# Mutations in a minibinder against a NifU family protein

The target was the SUF system NifU family Fe-S cluster assembly protein from the DPANN group.

Target sequence: MNENLNPSFTGEGIYKENILDHYKNPHNRGKIANADIEFTENNPLCGDVITVDMKLDDNKIVDVKFNGQGCAISQAAMSMLTDEIKGKTLEQIKKINREDIVKLLGIEVGPVRTKCVVLGLVAVKEGIKEFEK

Starting binder sequence: GRTPRDLELERDAMRMLDRLLRRTREAKKKSPEALRAAANIFAGDVWFVRVIMGPYLSPEAIRRAERYARLLEEYLAQ

A model of the two together, with the target as the first chain:
Amino acid sequence: MNENLNPSFTGEGIYKENILDHYKNPHNRGKIANADIEFTENNPLCGDVITVDMKLDDNKIVDVKFNGQGCAISQAAMSMLTDEIKGKTLEQIKKINREDIVKLLGIEVGPVRTKCVVLGLVAVKEGIKEFEK
Amino acid sequence: GRTPRDLELERDAMRMLDRLLRRTREAKKKSPEALRAAANIFAGDVWFVRVIMGPYLSPEAIRRAERYARLLEEYLAQ
């Protein structure tokens, strides 16, 4: 678990407040001109669309932006994910899994919402795959 | 007591739900696929209002969010 989401704070209120802050003031929303990686992932059954732009230096993410549309929880999750991957190597990012996204949120979201909140991770990983071909 | 932040959040929540209801109604006119996509976003945002924003909302605002949830169920049942 990320130390910034320390469980010693009691109750779900701390996690919900963090989610709300990322919803109200998304980190890293936007576009990168001349990104090294640009990838769009969508789920046509639910209407969510996320585009991620990543800029690399020596196999590390030096800048990341996202844009698109979807439900509020998926947007908040992507905002948190972009904070997590900035500064990491592509190999470190490949080790991030679905459970790590749920841990960033810190609350249970159920099976339906899980598909929404991981869409950004899928976009990041697929974008890296295309880049490394 | 309710803070200015709580009041603004409540207004934002209600505007979000109103906008999504209108979007869902328009999507229904286009196709079943468009309706399903819009309704899934709407359902997620109703959940977000009730669960994430809920601690900061008045009981009346929560009841309104539950009304939107029922309206969504009606749209999906058709």
């Amino acid at each position: 678990m990320n130390e910034n989401l320390n469980p010693s704070f009691t109750g779900e209120g701390i996690y919900k407040e963090n989610i709300l802050d990322h919803y109200k003031n998304p980190h890293n929303r936007g576009k990168i001109a001349n990104a090294d990686i640009e990838f769009t992932e969508n789920n046509p059954l639910c209407g969510d669309v996320i585009t991620v732009d990543m800029k690399l230096d020596d196999n590390k993410i030096v800048d990341v932006k996202f844009n698109g549309q979807g439900c509020a929880i998926s947007q908040a999750a992507m905002s948190m994910l972009t904070d997590e991957i900035k500064g990491k190597t592509l190999e470190q990012i490949k080790k991030i899994n679905r459970e790590d996204i749920v841990k960033l949120l810190g609350i249970e979201v159920g099976p339906v919402r899980t598909k929404c909140v991981v869409l950004g991770l899928v976009a990041v990983k697929e974008g890296i795959k295309e880049f490394e071909k | 007591g309710r803070t200015p932040r709580d009041l603004e959040l409540e207004r934002d929540a209600m505007r979000m739900l109103d906008r999504l209801l209108r979007r869902t109604r328009e999507a229904k006119k286009k196709s079943p696929e468009a309706l399903r996509a819009a309704a899934n976003i709407f359902a997620g945002d109703v959940w977000f209002v009730r669960v994430i924003m809920g601690p900061y909302l008045s009981p009346e605002a929560i009841r309104r969010a539950e009304r939107y949830a029922r309206l969504l169920e009606e749209y999906l049942a058709q």

All structures were computed, and every effect on binding is a prediction drawn from them rather than a measurement.

(1) With W47V, the predicted interface became weaker than that of the starting design. Trp47, on binder helix 2, had rested against target Ile73 and Val109, whereas valine met target Pro7 and Phe9. New contacts appeared elsewhere, but binder Val51, Ile52 and Met53 lost theirs with target Lys16, Ile19 and Leu20, respectively. The large indole ring probably helped to seat the whole helix. The starting sequence remained the working design.

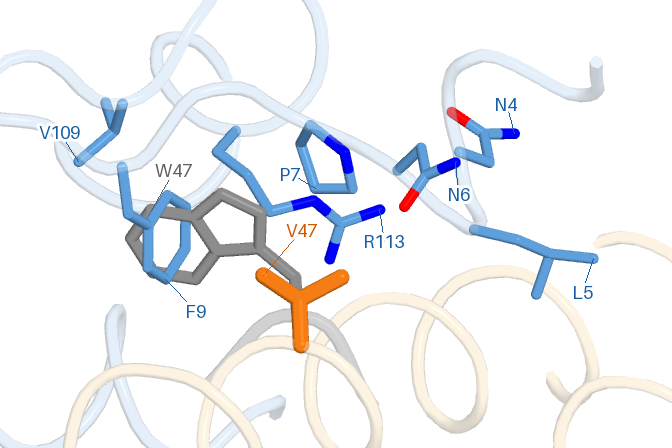
W47V, with the old side chain in gray, the new one in orange and target residues, including Pro7, Phe9, Val109 and Arg113, in blue. The close-ups each come from a single predicted structure, whose polar contacts are dashed; a bond that most other predictions lack is treated as absent in the text.

(2) The A37R/M53W mutant showed essentially unchanged predicted binding. On helix 2, Arg37 only grazed target Cys46, as alanine had. Trp53 covered the same target residues as methionine, Leu20 and Tyr23, and binder Ile52 gained contact with that leucine. The extra bulk brought no evident benefit, and neither mutation was kept.

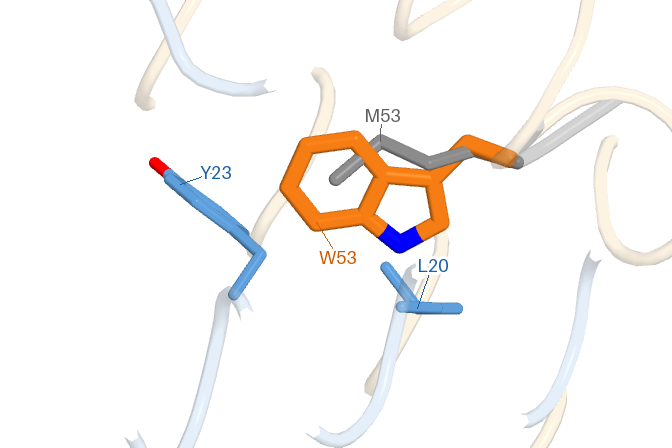
M53W beside target Leu20 and Tyr23.

(3) The computed effect of I41D/F48Y on binding was strongly unfavorable. The complex could not be modeled reliably, and the pair was discarded. On helix 2, Ile41 had lain near target Gly70 and Cys71, and Phe48 had nestled among target Ile19, Tyr23, Ala72 and Ile73. Burying either a carboxylate or a hydroxyl could have been costly, but their effects were not separated.

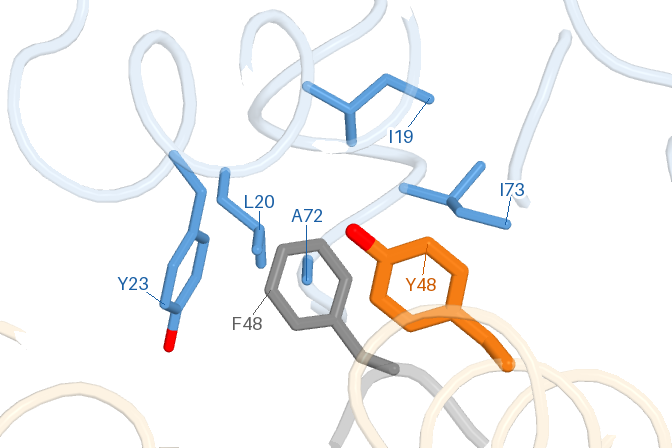
F48Y among target Ile19, Leu20, Tyr23, Ala72 and Ile73.

(4) Under I52E, the modeled interface became far weaker. Ile52 of helix 2 had made a nonpolar contact with target Ile19, and with glutamate no dependable binding arrangement emerged. This hydrophobic patch probably offered a charged group little compensation for the water it would shed. Isoleucine was retained.

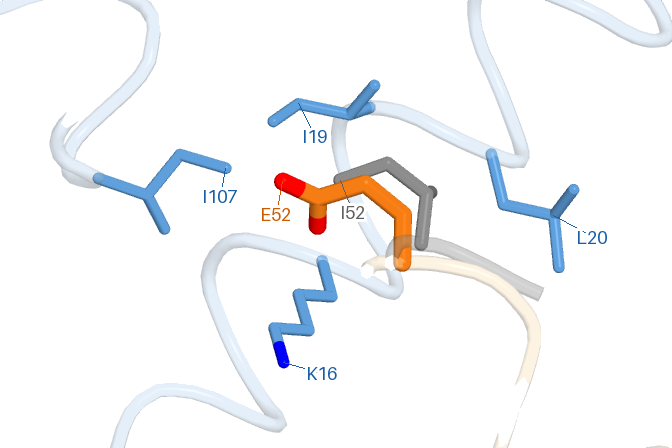
I52E laid onto the working design's pose, with target Lys16, Ile19, Leu20 and Ile107.

(5) The L9I/A65V mutant showed better predicted binding. On helix 1, Leu9 had touched target Leu20 and Lys24, while Ile9 touched only the leucine. Position 65, on helix 3, made no lasting target contact before or after, and binder Met53 lost contact with target Tyr23. The contacts did not explain the gain, and both mutations entered the working design.

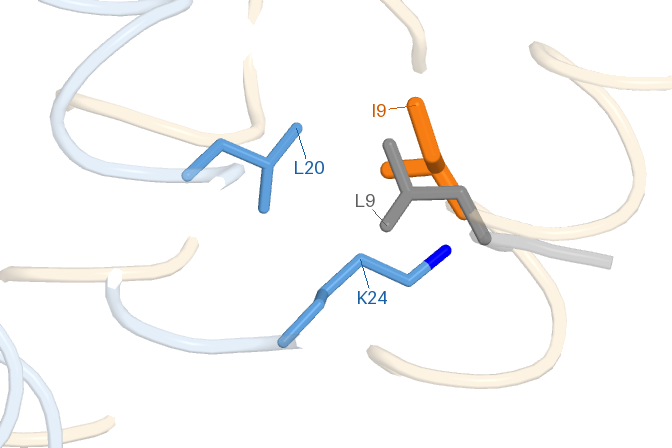
L9I beside target Leu20 and Lys24.

(6) For V49A/L71I, the predicted effect on binding was favorable. Neither position 49 on helix 2 nor position 71 on helix 3 engaged the target steadily in either form. However, binder Ile41 now packed against target Cys71, and binder Met53 regained target Tyr23. A shift in the binder's internal packing may have presented helix 2 better, although neither mutation could be credited alone. Both were carried forward.

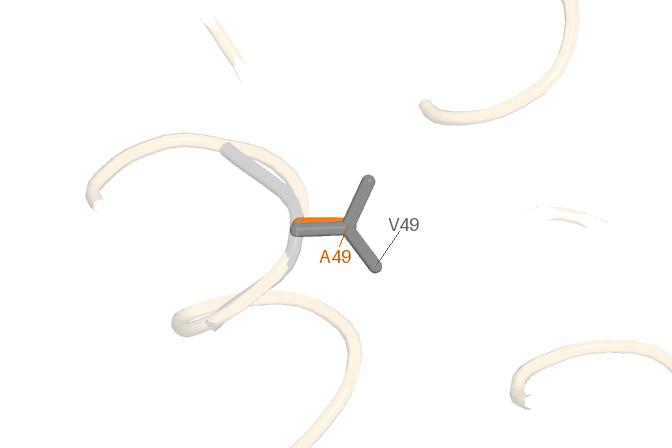
V49A, with no target residue near enough to be drawn.

(7) With R5M/D45M, the computed interface became weaker. Arg5 of helix 1 had formed salt bridges with target Glu17 and Asp21, which uncharged methionine could not replace. Asp45 of helix 2 had lain against target Cys71 and hydrogen-bonded to the backbone of target Ala72, whereas Met45 merely brushed the surface. Binder Met16 and Ile41 also lost packing. Either polar loss could have mattered, and the pair was dropped.

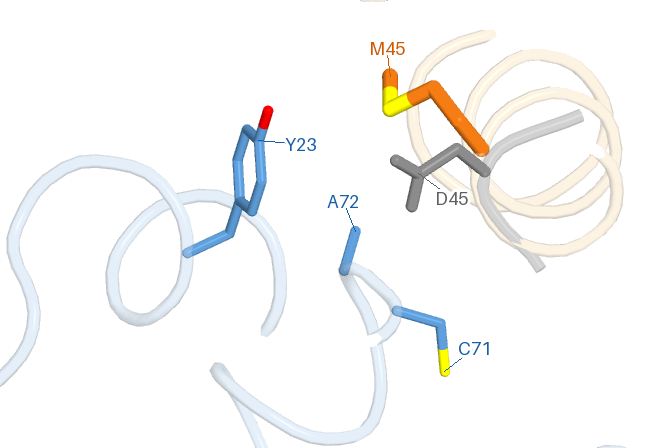
D45M near target Tyr23, Cys71 and Ala72.

(8) The V46I/Y56Q mutant showed about the same predicted binding as the working design. Of these helix 2 positions, 46 stayed out of the interface. Gln56 preserved the hydrogen bond that tyrosine had made to target Glu17 but gave up the ring's packing against target Glu17 and Leu20, suggesting that this packing was dispensable here. Neither mutation was adopted.

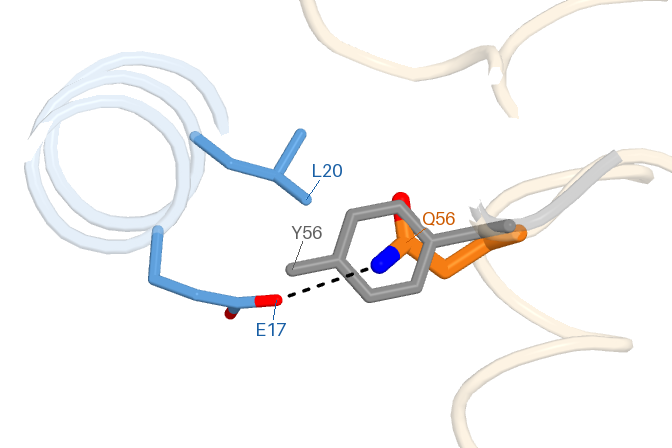
Y56Q beside target Glu17 and Leu20.

(9) The modeled effect of I9R/Y56Q on binding was strongly unfavorable. Binder Arg9 still touched target Leu20 and added a salt bridge to target Glu17, but binder Gln56 made no stable contact and binder Met53 lost target Tyr23. Because Y56Q had been tolerated in mutant 8, the arginine or the combination was the likelier cause, perhaps through competition for Glu17. The pair was not kept.

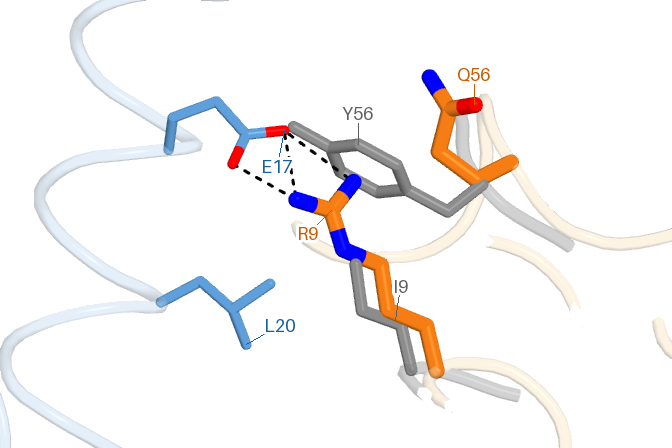
I9R and Y56Q with target Glu17 and Leu20.

(10) Under N40Y/F48A, the predicted interface became far weaker, and the binder could not be placed with confidence. Asn40 of helix 2 had hydrogen-bonded to the backbone of target Leu45 and leaned on target Cys46. Tyrosine may have been too large for that role, while alanine at binder position 48 removed the ring that had filled the target's hydrophobic patch. Either could have been responsible, and both were discarded.

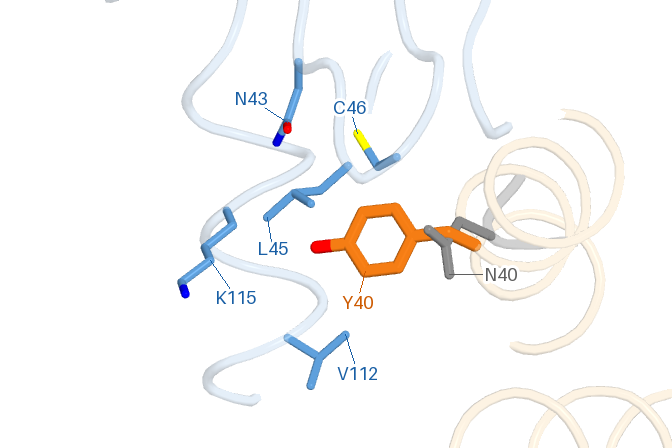
N40Y laid onto the working design's pose, with target Asn43, Leu45, Cys46, Val112 and Lys115.

(11) The L20S mutant showed better predicted binding. The binder's own Leu20, on helix 1, had no persistent contact with the target, and neither did the small, polar serine that replaced it. The gain belonged to this single mutation, but the contacts gave no reason for it. L20S joined the working design.

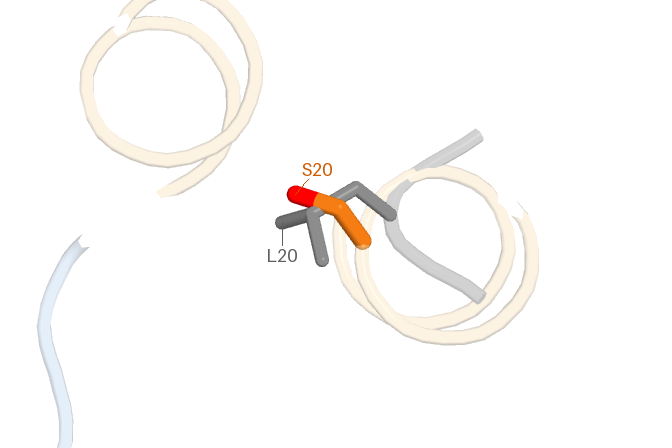
L20S in the binder, with no target residue close enough to appear.

(12) For E8Q/M53Y, the computed effect on binding was roughly neutral. Glu8 of helix 1 had packed against target Lys24 and formed a salt bridge with it, and glutamine did neither. Binder Tyr53 kept target Leu20 but lost target Tyr23. These contacts appeared expendable, in the case of Lys24 possibly because binder Asp12 also paired with it. The working design was left as it was.

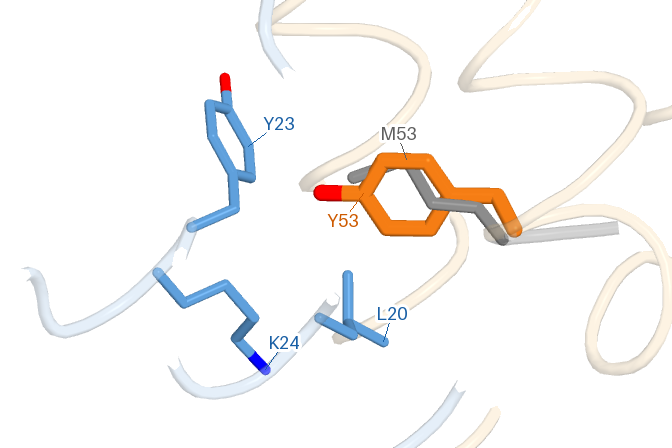
M53Y near target Leu20, Tyr23 and Lys24.

(13) With R5M/F48Y, the modeled interface became far weaker, and no reliable complex was obtained. The mutations removed the charge that binder Arg5 had offered target Glu17 and Asp21 and added a hydroxyl to the closely surrounded ring of binder Phe48. Mutant 3 had shared both F48Y and this outcome, suggesting that the hydroxyl fitted poorly among the target's nonpolar side chains, although it was never tested alone. Neither mutation was retained.

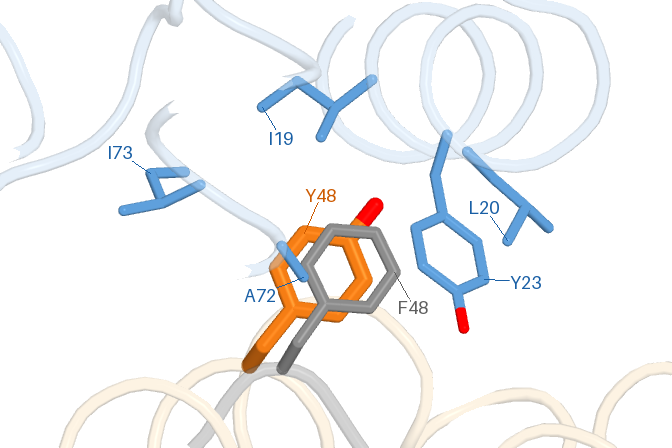
F48Y with target Ile19, Leu20, Tyr23, Ala72 and Ile73.

(14) The R23K/D45H mutant showed poorer predicted binding. On helix 1, lysine lost the glancing contact of Arg23 with target Gln69. Binder His45 kept the packing against target Cys71 and the hydrogen bond to the target Ala72 backbone, and also packed on that alanine. The contacts thus offered little explanation, though the charge or compactness of aspartate may have mattered. The pair was set aside.

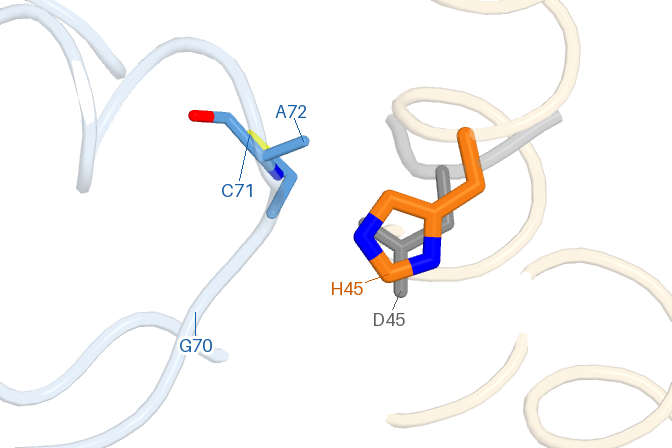
D45H beside target Gly70, Cys71 and Ala72.

(15) The predicted effect of D45T on binding was strongly unfavorable. Threonine maintained neither the backbone hydrogen bond to target Ala72 nor the packing against target Cys71, and binder Ile41 and Met53 lost target Cys71 and Tyr23, respectively. This mutant isolated the importance of Asp45, which was retained. A neutral side chain branched at its β-carbon probably could not reach the target backbone as the carboxylate had.

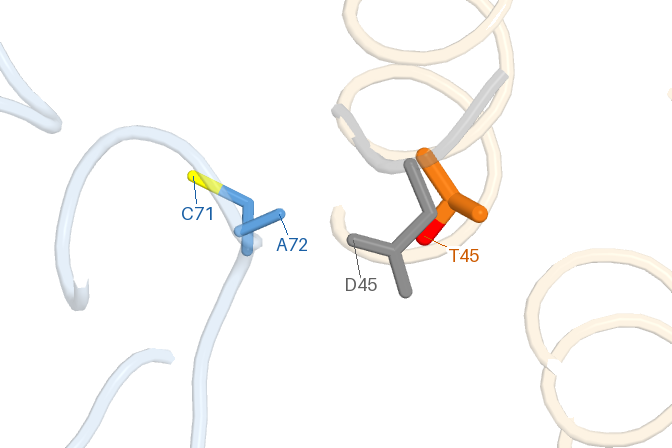
D45T beside target Cys71 and Ala72.

(16) Under R2M/R70A, the computed interface became neither appreciably stronger nor weaker. Binder positions 2, in the N-terminal loop, and 70, on helix 3, had no sustained target contact before or after, consistent with the small effect of removing their charges. The mutations were not carried forward.

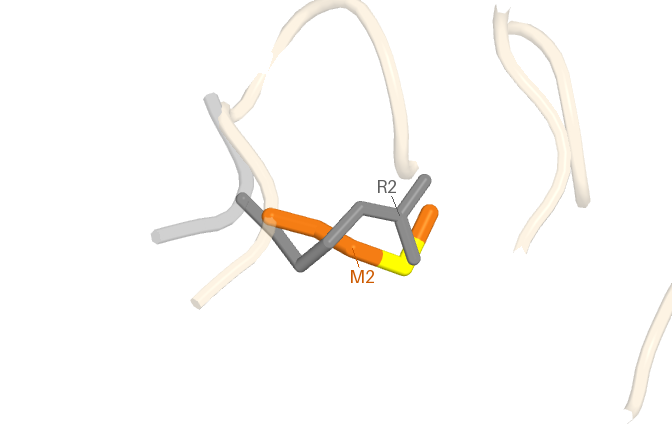
R2M, with no target residue near enough to be shown.

(17) The G44W mutant showed far poorer predicted binding. Gly44 of helix 2 had only skimmed target Cys71 and Arg113, whereas tryptophan pressed against both and against target Ile73, Val112 and Cys116. Binder Ile9 gained target Lys24, but the backbone hydrogen bond from binder Val51 to target Lys16 disappeared. Despite its added contacts, the bulky ring may have wedged the helix out of position. Glycine was kept.

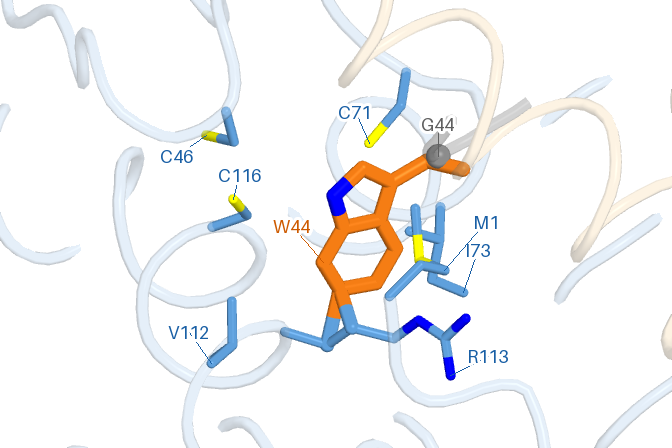
G44W among target residues including Cys71, Ile73, Val112, Arg113 and Cys116.

(18) For M16I/D45I, the modeled effect on binding was strongly unfavorable. Met16 of helix 1 had packed against target Tyr23, which isoleucine scarcely reached. Binder Ile45 could not hydrogen-bond to target Ala72, and binder Ile41 and Met53 lost the same contacts as in mutant 15, although binder Asn40 gained packing on target Leu45. Another β-branched residue at position 45 may have sufficed for the decline, but M16I could have contributed. Both were discarded.

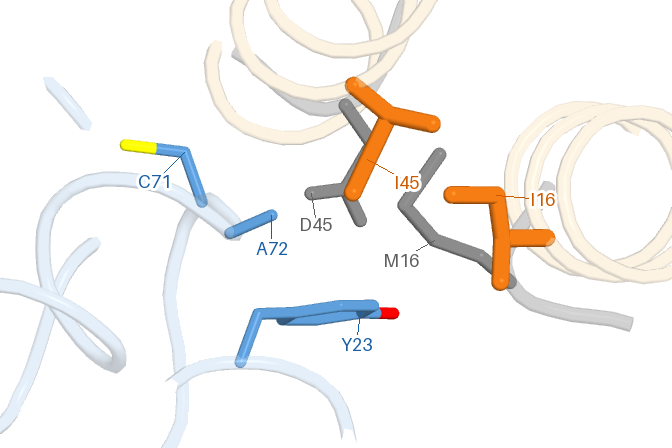
M16I and D45I with target Tyr23, Cys71 and Ala72.

The best design overall was mutant 11, which carried L9I/L20S/V49A/A65V/L71I. It was predicted to bind far better than the starting design, and its interface was modeled with confidence.

Final binder sequence: GRTPRDLEIERDAMRMLDRSLRRTREAKKKSPEALRAAANIFAGDVWFARVIMGPYLSPEAIRRVERYARILEEYLAQ

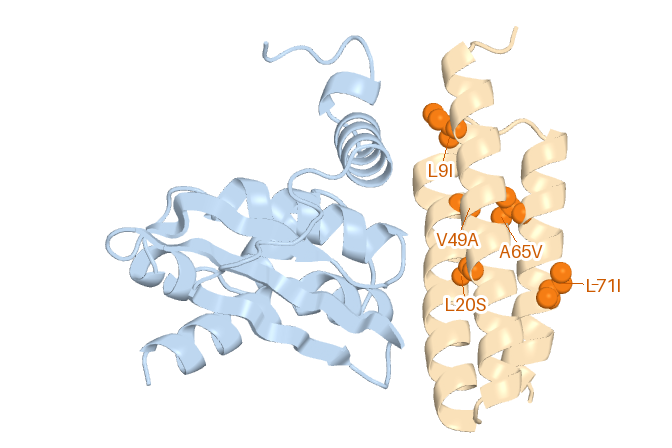
The final complex, with the target in pale blue, the binder in pale orange and the side chains that differ from the start as orange spheres.

The predictions favored a binder that laid hydrophobic side chains from helix 2 across target Ile19, Leu20, Tyr23, Ala72, Ile73 and Val109. This meant a large aromatic ring at binder position 47, a nonpolar residue at 52 and, on the evidence of paired mutations, phenylalanine at 48. Binder Ile9, Met16, Ile41 and Met53 extended this surface, with position 53 also accepting aromatic rings. The best-supported polar requirement was binder Asp45 against the target Ala72 backbone, since every mutant that replaced it fared worse. Binder Arg5 paired with target Glu17 and Asp21, binder Asp12 with target Lys24, and binder Asn40 with the target Leu45 backbone, but none was tested alone. Binder position 56 appeared to need a hydrogen bond to target Glu17 more than a ring.

The predictions disfavored bulk at binder position 44, a small side chain at 47, a negative charge at 52 and β-branched residues at 45. With less certainty, they also disfavored tyrosine at 48 and arginine at 9. Added contacts did not guarantee better predicted binding. The gains came from leaving the central interface residues intact while changing positions that mostly lay outside it.